Student: The target is the bacterial large ribosomal subunit protein bL9: MKVILLQDVPGIGRKYEVKSVSDGYARNFLFPRKLAEIATPATIASVERNKKKAEEEREVQKDILEKNLKSLEGLRLQIKEKANEKGHLFSIVRAEEISKTLRESHHVEIPAKLIEIEKPIKEMGEHRVVARGREFIVEVLPV

The starting minibinder is: SEEEEIRRAFNEFTDLYMEVFELFEGGRLTERQLRRATRRARRLARRYGGAIERDEDVAEMAAHLFNLLEEAAEALQ

This is the structural model for those sequences.
């Protein structure tokens, strides 16, 4: 019978390949383990629809991220921190706090892992920060 | 009986396939484990040669086991 693979199956084929296999092999090995299903025009169409949906979702997420990154251009993000009399922070401002503040104050979702801090932010004032090649200013202010 | 041998052969080839598959997919398959699995697969093929000849489901399961072993050998080189 013809089956369509639902995942990569080493030694057999790749996800979404149509394979001709013996009937008992499909019924006793592939189907019970959800490795394949019967290849009909309907099942092939269903697999293609699910593939297209996943691709469209990835494109939407990519577009959202690109818009968020673009909104960083010219942005001045204010973060309030405690400091000593000389303006030195008690703890370094980290990418996680910048990401959190972007989300909370500007409704901009930028993962912390994409935020690059060239020089440690350990004092008051303006600091240049980069996300995927987009520069913006983090302004550290007193509480 | 002949039917019992065919069923036993299919199950043993399947069990060995799944053992190797889980290790290979998990990135935990070593060269020693692969050599051992290959020896076990060859013993099964000799033991169940008659079942392989008589039943195409057993033949196909055995063939795909050896294909997995070959693919894993290439990946570990």
């Amino acid at each position: 019978m013809k089956v369509i693979l639902l995942q990569d199956v080493p030694g057999i084929g790749r996800k979404y390949e149509v394979k001709s296999v013996s009937d008992g092999y499909a019924r006793n090995f592939l189907f019970p383990r959800k490795l394949a299903e019967i290849a009909t025009p309907a099942t092939i169409a269903s697999v293609e629809r699910n593939k297209k949906k996943a691709e469209e979702e990835r494109e939407v997420q990519k577009d959202i991220l690109e818009k968020n990154l673009k909104s960083l251009e010219g942005l001045r993000l204010q973060i309030k921190e405690k400091a000593n009399e000389k303006g030195h922070l008690f703890s370094i401002v980290r990418a996680e706090e910048i990401s959190k503040t972007l989300r909370e104050s500007h409704h901009v979702e930028i993962p912390a892992k994409l935020i690059e801090i060239e020089k440690p932010i350990k004092e008051m004032g303006e600091h240049r920060v980069v996300a995927r090649g987009r520069e913006f200013i983090v302004e550290v202010l007193p509480v | 009986s002949e039917e019992e041998e065919i069923r036993r052969a299919f199950n043993e080839f399947t069990d060995l396939y799944m053992e190797v598959f889980e290790l290979f997919e998990g990135g935990r398959l070593t060269e020693r484990q692969l050599r051992r699995a290959t020896r076990r697969a060859r013993r099964l093929a000799r033991r169940y040669g008659g079942a392989i000849e008589r039943d195409e489901d057993v033949a196909e399961m055995a063939a795909h086991l050896f294909n997995l072993l070959e693919e894993a050998a290439e990946a570990l080189q």

Tutor: The structures are modelled, and every effect on binding is a prediction drawn from them, not a measurement.

Student: In the first trial, do M18Y and E71M leave binding intact? Binder M18 rests against target F29 and R33, while binder E71 touches target P10 and hydrogen-bonds to the G11 backbone.

Tutor: No, they impair predicted binding. The variant has no reliable pose, so its contacts cannot explain why.

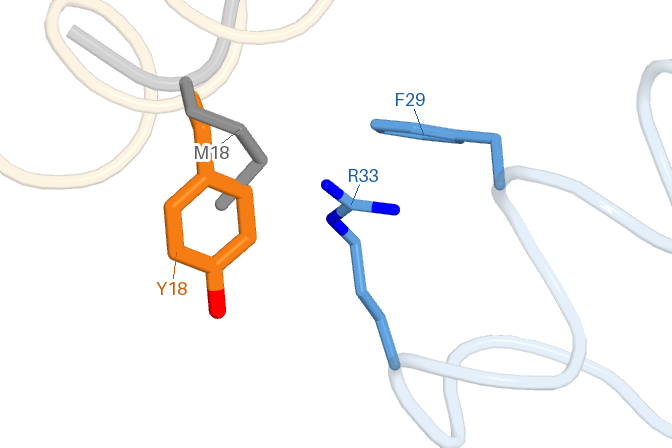
M18Y beside target F29 and R33, with the old side chain gray, the new one orange and target residues blue. Throughout, dashed lines are the polar contacts of just the one model drawn; the description keeps to bonds found in a majority of the models.

Student: Binder T14 touches target F29, and binder E60 lies against target V21 and Y25 while hydrogen-bonding to S22. Suppose T14Q and E60S are introduced, with E71V beside target P10 and G11. What happens?

Tutor: Binding is expected to weaken. The pose is uncertain, though serine may be too short to replace glutamate's contacts.

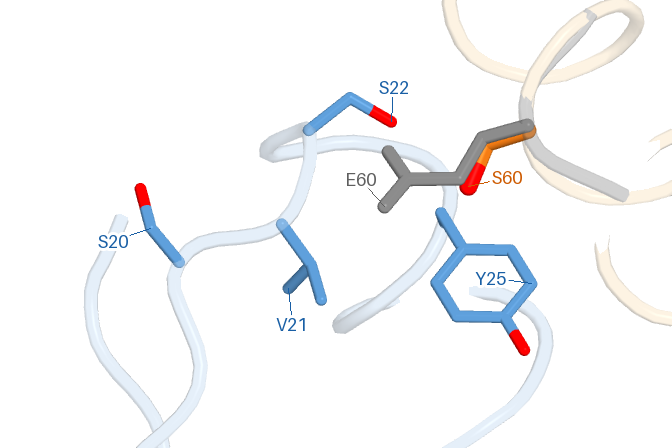
E60S, laid onto the earlier design's pose, with target S20, V21, S22 and Y25.

Student: How does binding shift with E60T and H64I? The first alters that same S22 contact, while binder H64 meets target I12 and Y25, hydrogen-bonding to the tyrosine.

Tutor: The prediction shifts sharply downward, with no dependable pose. Both new side chains branch near the backbone, which may suit helix 3 poorly.

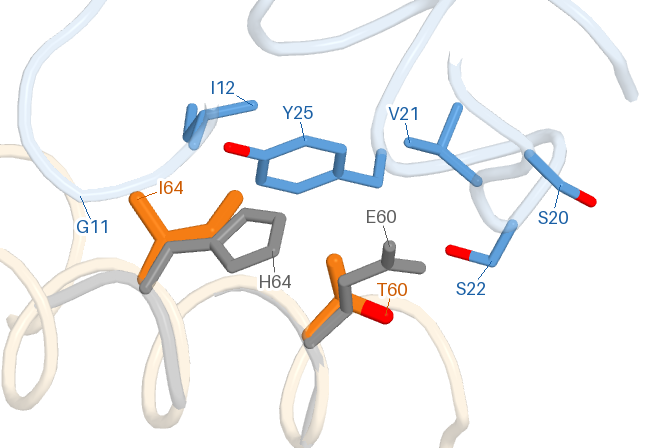
H64I and E60T, laid onto the earlier design's pose, with target I12, V21, S22 and Y25.

Student: Do E25Y, E56A and E71Q push affinity up or down? Binder E25 grazes target P10, binder E56 touches target S22, and binder E71 holds target P10 and G11.

Tutor: Far down, by prediction. The binder cannot be placed with confidence, so the cause stays open.

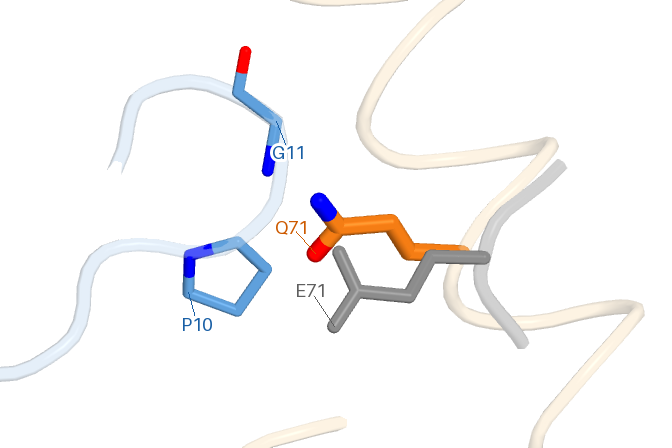
E71Q beside target P10 and G11.

Student: Can E71L alone, at that contact with target P10 and G11, out-bind the starting design?

Tutor: Yes, it is predicted to, and it becomes the best design so far. Leucine gives up the hydrogen bond but keeps touching P10, whose nonpolar ring plausibly suits a hydrocarbon side chain.

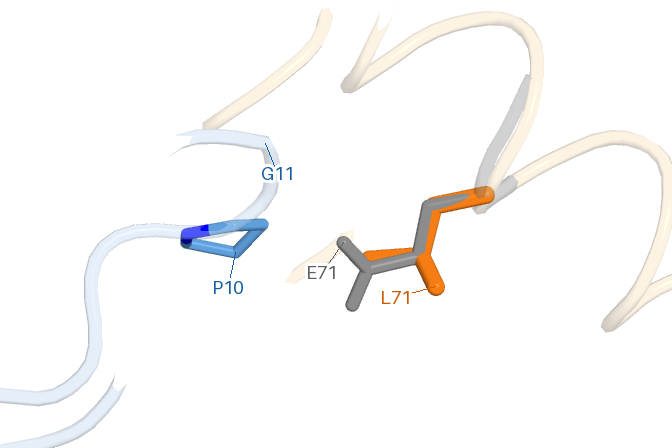
E71L beside target P10 and G11.

Student: What's the verdict on adding E60Q and M61A? Binder E60 contacts target V21, S22 and Y25, and its helix 3 neighbour M61 leans on target Y25 and F29.

Tutor: Very favourable: modelled binding improves greatly, and both are carried forward. Binder Q60 keeps the packing and the hydrogen bonds to the side chain and backbone of target S22, while binder A61 touches only target Y25. A neutral amide may be cheaper to bury than a charge, and alanine favours helices, but the trial cannot divide the credit.

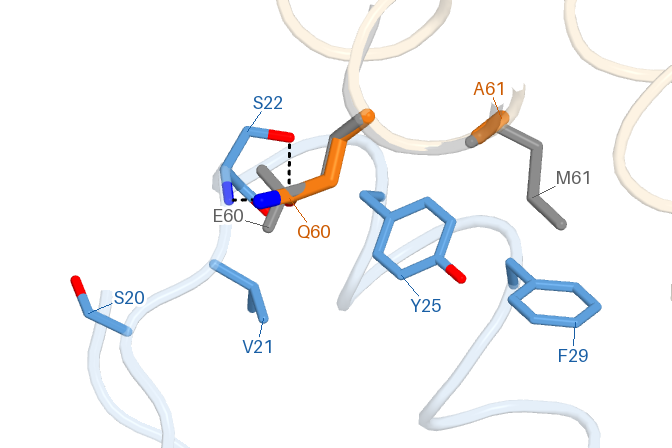
E60Q and M61A with target V21, S22, Y25 and F29.

Student: Do E56R and D57P leave binding intact? Binder E56 touches target S22. Binder D57 sits against target G24 and hydrogen-bonds to S22 and the backbone of G24 and Y25.

Tutor: No, they severely impair predicted binding. Neither new residue keeps a stable contact with the target, suggesting that together they unseat this end of helix 3.

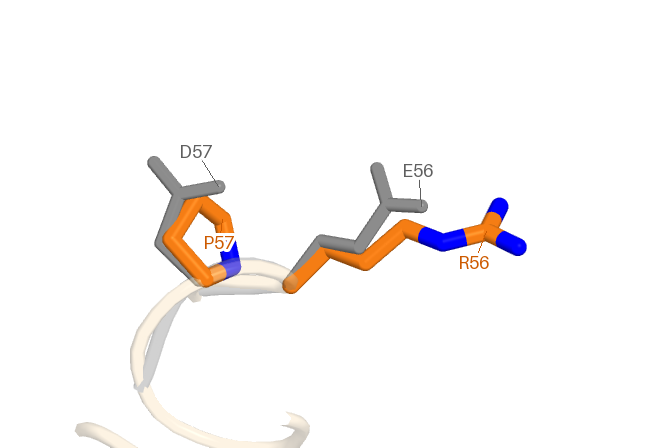
D57P and E56R, with the old binder laid onto the new pose and no target residue close enough to draw.

Student: Suppose Y17F, E25T and L71E are introduced. Binder Y17 touches target V9 and F29 and hydrogen-bonds to the P10 backbone, while binder E25 and L71 now just brush target P10 and G11, respectively. What happens?

Tutor: Binding is predicted to improve, making this the best design so far. Binder F17 loses the hydrogen bond but nestles among target V9, I12 and F29, a nonpolar patch that may prefer a ring without a hydroxyl. Binder T25 settles on target P10, binder E71 regains its original contacts, and binder F21 reaches target V9. No single substitution can take the credit.

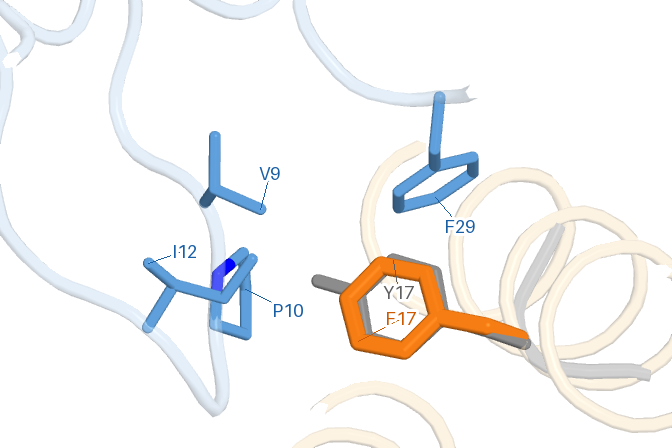
Y17F with target V9, P10, I12 and F29.

Student: How does binding shift, if at all, with T14A and A61L? Binder T14 touches target F29, and binder A61 touches target Y25.

Tutor: It hardly shifts in the model, so neither is kept. Alanine still meets F29, and leucine reaches both aromatic rings. These positions seem to tolerate different sizes, although opposing effects could cancel.

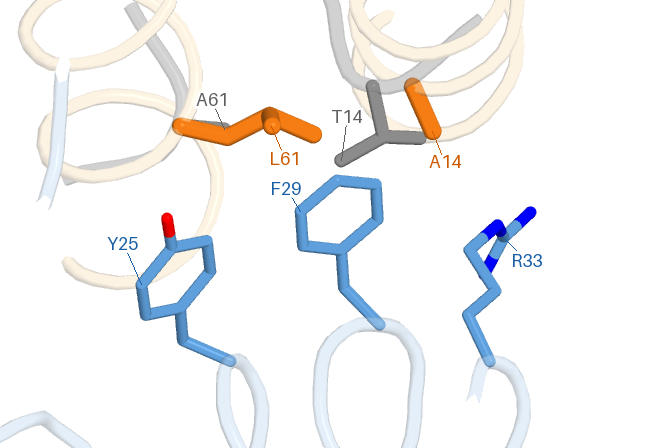
A61L and T14A with target Y25, F29 and R33.

Student: I'd welcome your opinion on whether A51V pushes affinity up or down. Binder A51, in helix 2, has no lasting contact with the target.

Tutor: Neither direction, the prediction suggests, and it is not kept. Valine also stays off the target, which probably explains the indifference.

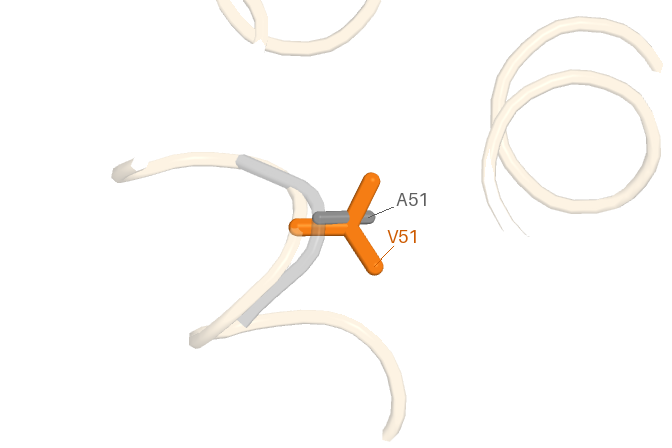
A51V, with no target residue close enough to draw.

Student: Can a variant with T25F, Q60Y and H64S out-bind the best design so far? Binder T25 touches target P10, binder Q60 holds target V21, S22 and Y25, and binder H64 meets target I12 and Y25.

Tutor: No, it is predicted to fall far short. Binder F25 only skims target Q7 and D8. Binder Y60 keeps its packing but trades the bonds to target S22 for one to the S20 backbone. Binder S64 hydrogen-bonds to target Y25 but loses its packing, and binder N67 loses its bond to the target G11 backbone. Together these changes probably loosen helix 3.

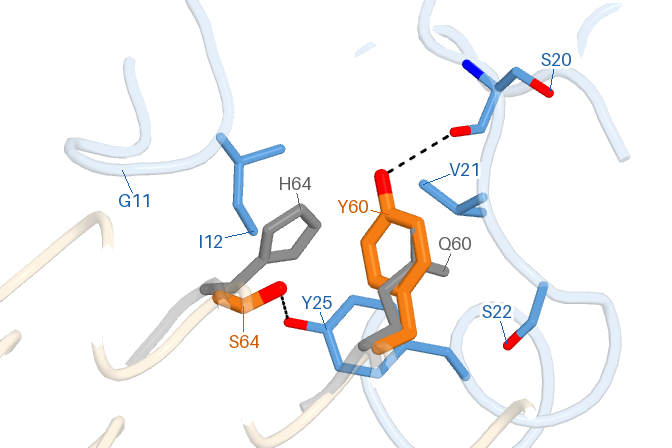
Q60Y and H64S with target I12, S20, V21, S22 and Y25.

Student: What's the verdict on F10L, F24I and Q60N? Binder F10 lies against target Y25, N28 and F29, binder F24 against target P10, and binder Q60 spans target V21, S22 and Y25.

Tutor: Unfavourable, with weaker computed binding. Binder L10 and I24 make only glancing contacts, and binder T25 leaves target P10. Binder N60 keeps the bonds to target S22 and touches Y25, but misses V21. The smaller side chains seem to lack reach.

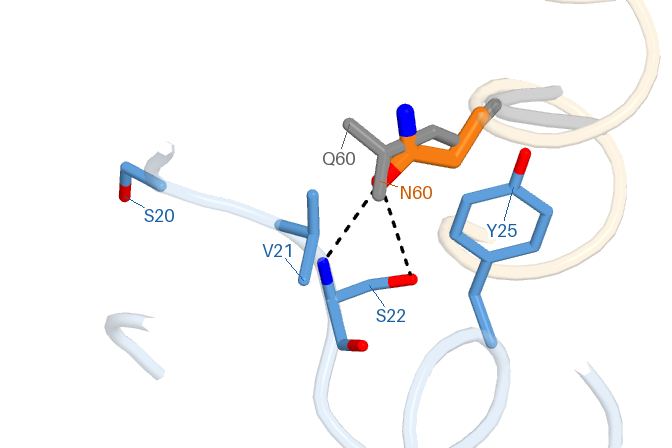
Q60N with target S20, V21, S22 and Y25.

Student: Do L23V, A51V and L68M leave binding intact? Binder L23 and A51 make no persistent target contact, while binder L68 rests on target P10.

Tutor: Yes, predicted binding is essentially untouched, and none is kept. Both valines stay off the target, and methionine still meets P10, probably because its flexible, nonpolar chain can stand in for leucine.

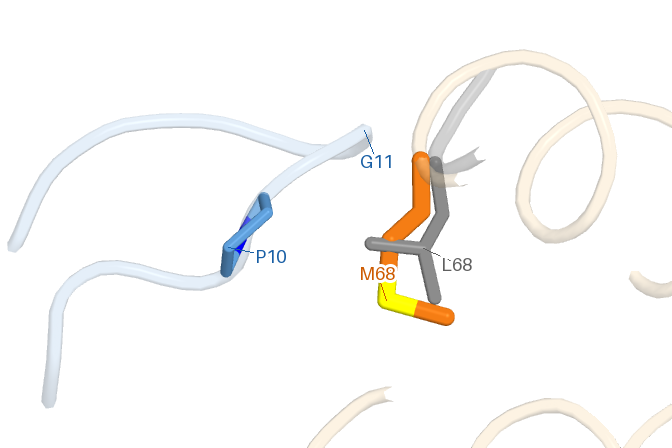
L68M beside target P10 and G11.

Student: Suppose L68W is introduced at that same contact with target P10. What happens?

Tutor: Binding is expected to weaken greatly. Tryptophan still touches the proline, but binder T25 no longer does, binder F21 moves from target V9 to Q7, and binder N67 loses its bond to target G11. The bulky, rigid ring probably disturbs how the whole loop sits against the binder.

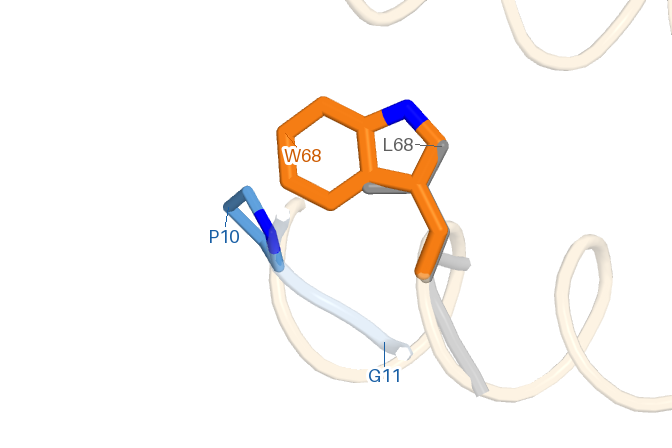
L68W beside target P10 and G11.

Student: Could you tell me how binding shifts with M18E, F21T and Q60V? Binder M18 touches target F29 and R33, binder F21 covers target V9, P10 and L35, and binder Q60 holds target V21, S22 and Y25.

Tutor: It shifts downward in the model. Binder E18 forms a salt bridge with target R33 but leaves F29, binder T21 scarcely reaches target P10, and binder V60 retains only target Y25. The new charge pair apparently cannot repay the lost packing and hydrogen bonds.

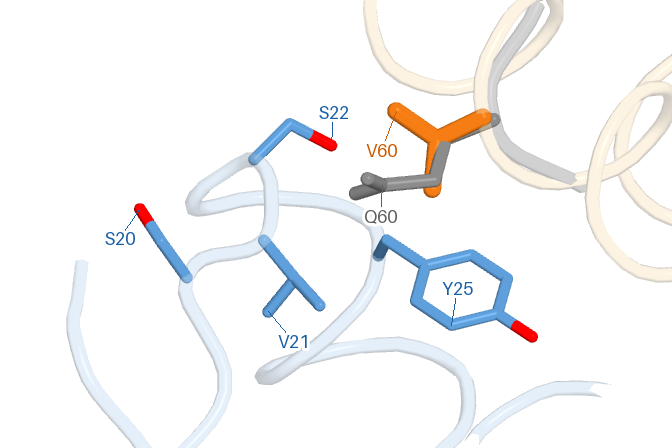
Q60V with target S20, V21, S22 and Y25.

Student: Does H64L push affinity up or down? Binder H64 lies against target I12 and Y25 and hydrogen-bonds to the latter.

Tutor: Neither direction, by prediction, so histidine stays. Leucine touches both residues without the hydrogen bond, and binder F10 gains contact with target G24. Serine kept the bond and lost the packing, which hints that packing matters more here, though serine came with other substitutions.

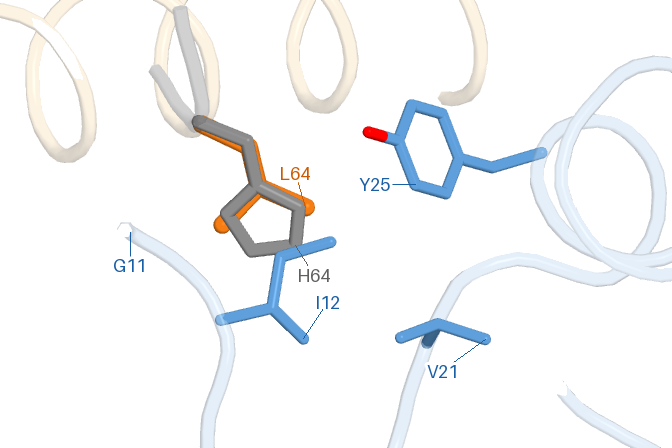
H64L with target G11, I12, V21 and Y25.

Student: Can D57P alone out-bind the best design so far? It removes the aspartate that hydrogen-bonds to target S22 and the backbone of G24 and Y25.

Tutor: No, the prediction is a tie, and aspartate stays. Proline fits against all three residues, perhaps making up for the lost bonds. The earlier loss with E56R and D57P therefore points to the arginine or the combination, although the surrounding design also differs.

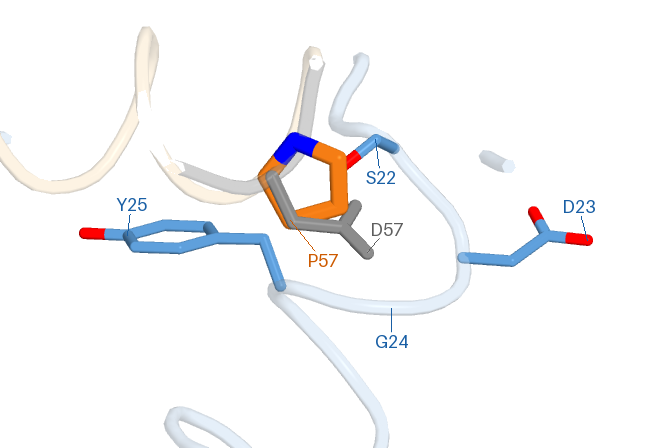
D57P with target S22, D23, G24 and Y25.

Student: What's the verdict on E56P, where the binder's glutamate touches target S22?

Tutor: Neutral. Predicted binding is about the same, and it is not kept. Proline only grazes the serine, suggesting that this contact contributes little.

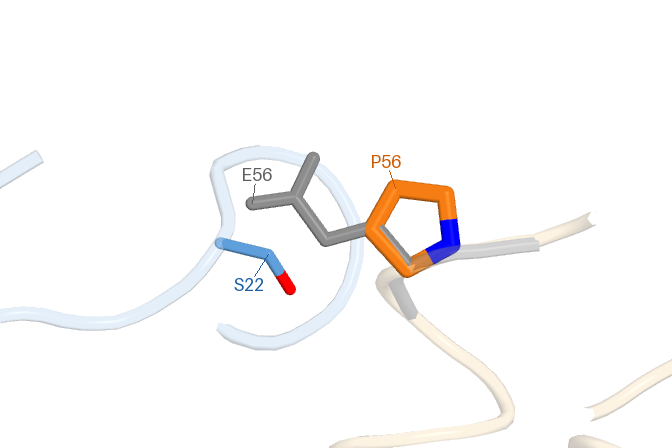
E56P beside target S22.

Student: Which design is best overall?

Tutor: The one with Y17F, E25T, E60Q and M61A, and with glutamate back at position 71. It is predicted to bind far better than the start, and its interface is modelled with confidence: SEEEEIRRAFNEFTDLFMEVFELFTGGRLTERQLRRATRRARRLARRYGGAIERDEDVAQAAAHLFNLLEEAAEALQ

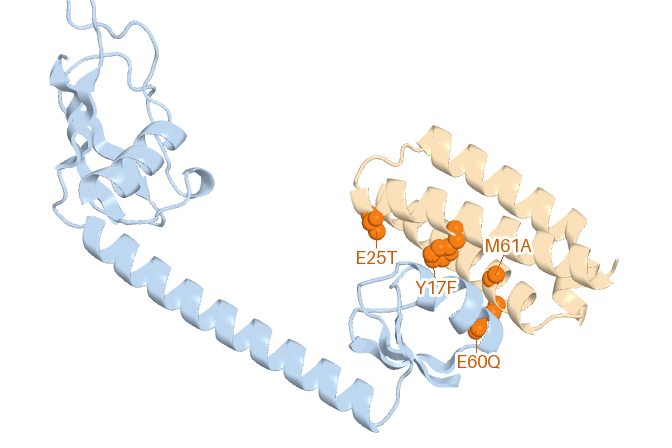
The final complex, with the target pale blue, the binder pale orange and side chains that differ from the start as orange spheres.

Student: What does this target want from a binder?

Tutor: The predictions favour a largely nonpolar face on helix 1. Binder F10, F17 and M18 gather around target F29, while binder F17, F21, F24 and T25 cover the target loop containing V9, P10 and I12.

On helix 3, they favour glutamine at 60, long enough to touch target V21 and Y25 while bonding to S22, alongside alanine or possibly leucine at 61. Position 57 accepts aspartate or proline, 64 histidine or leucine, and 68 leucine or methionine. Binder N67 and E71 bond to the target G11 backbone, though leucine at 71 is favoured in the starting design.

The predictions argue most clearly against tryptophan at 68. On evidence from combined substitutions only, they also discourage shrinking the interface phenylalanines, putting short or aromatic side chains at 60, and pairing arginine at 56 with proline at 57.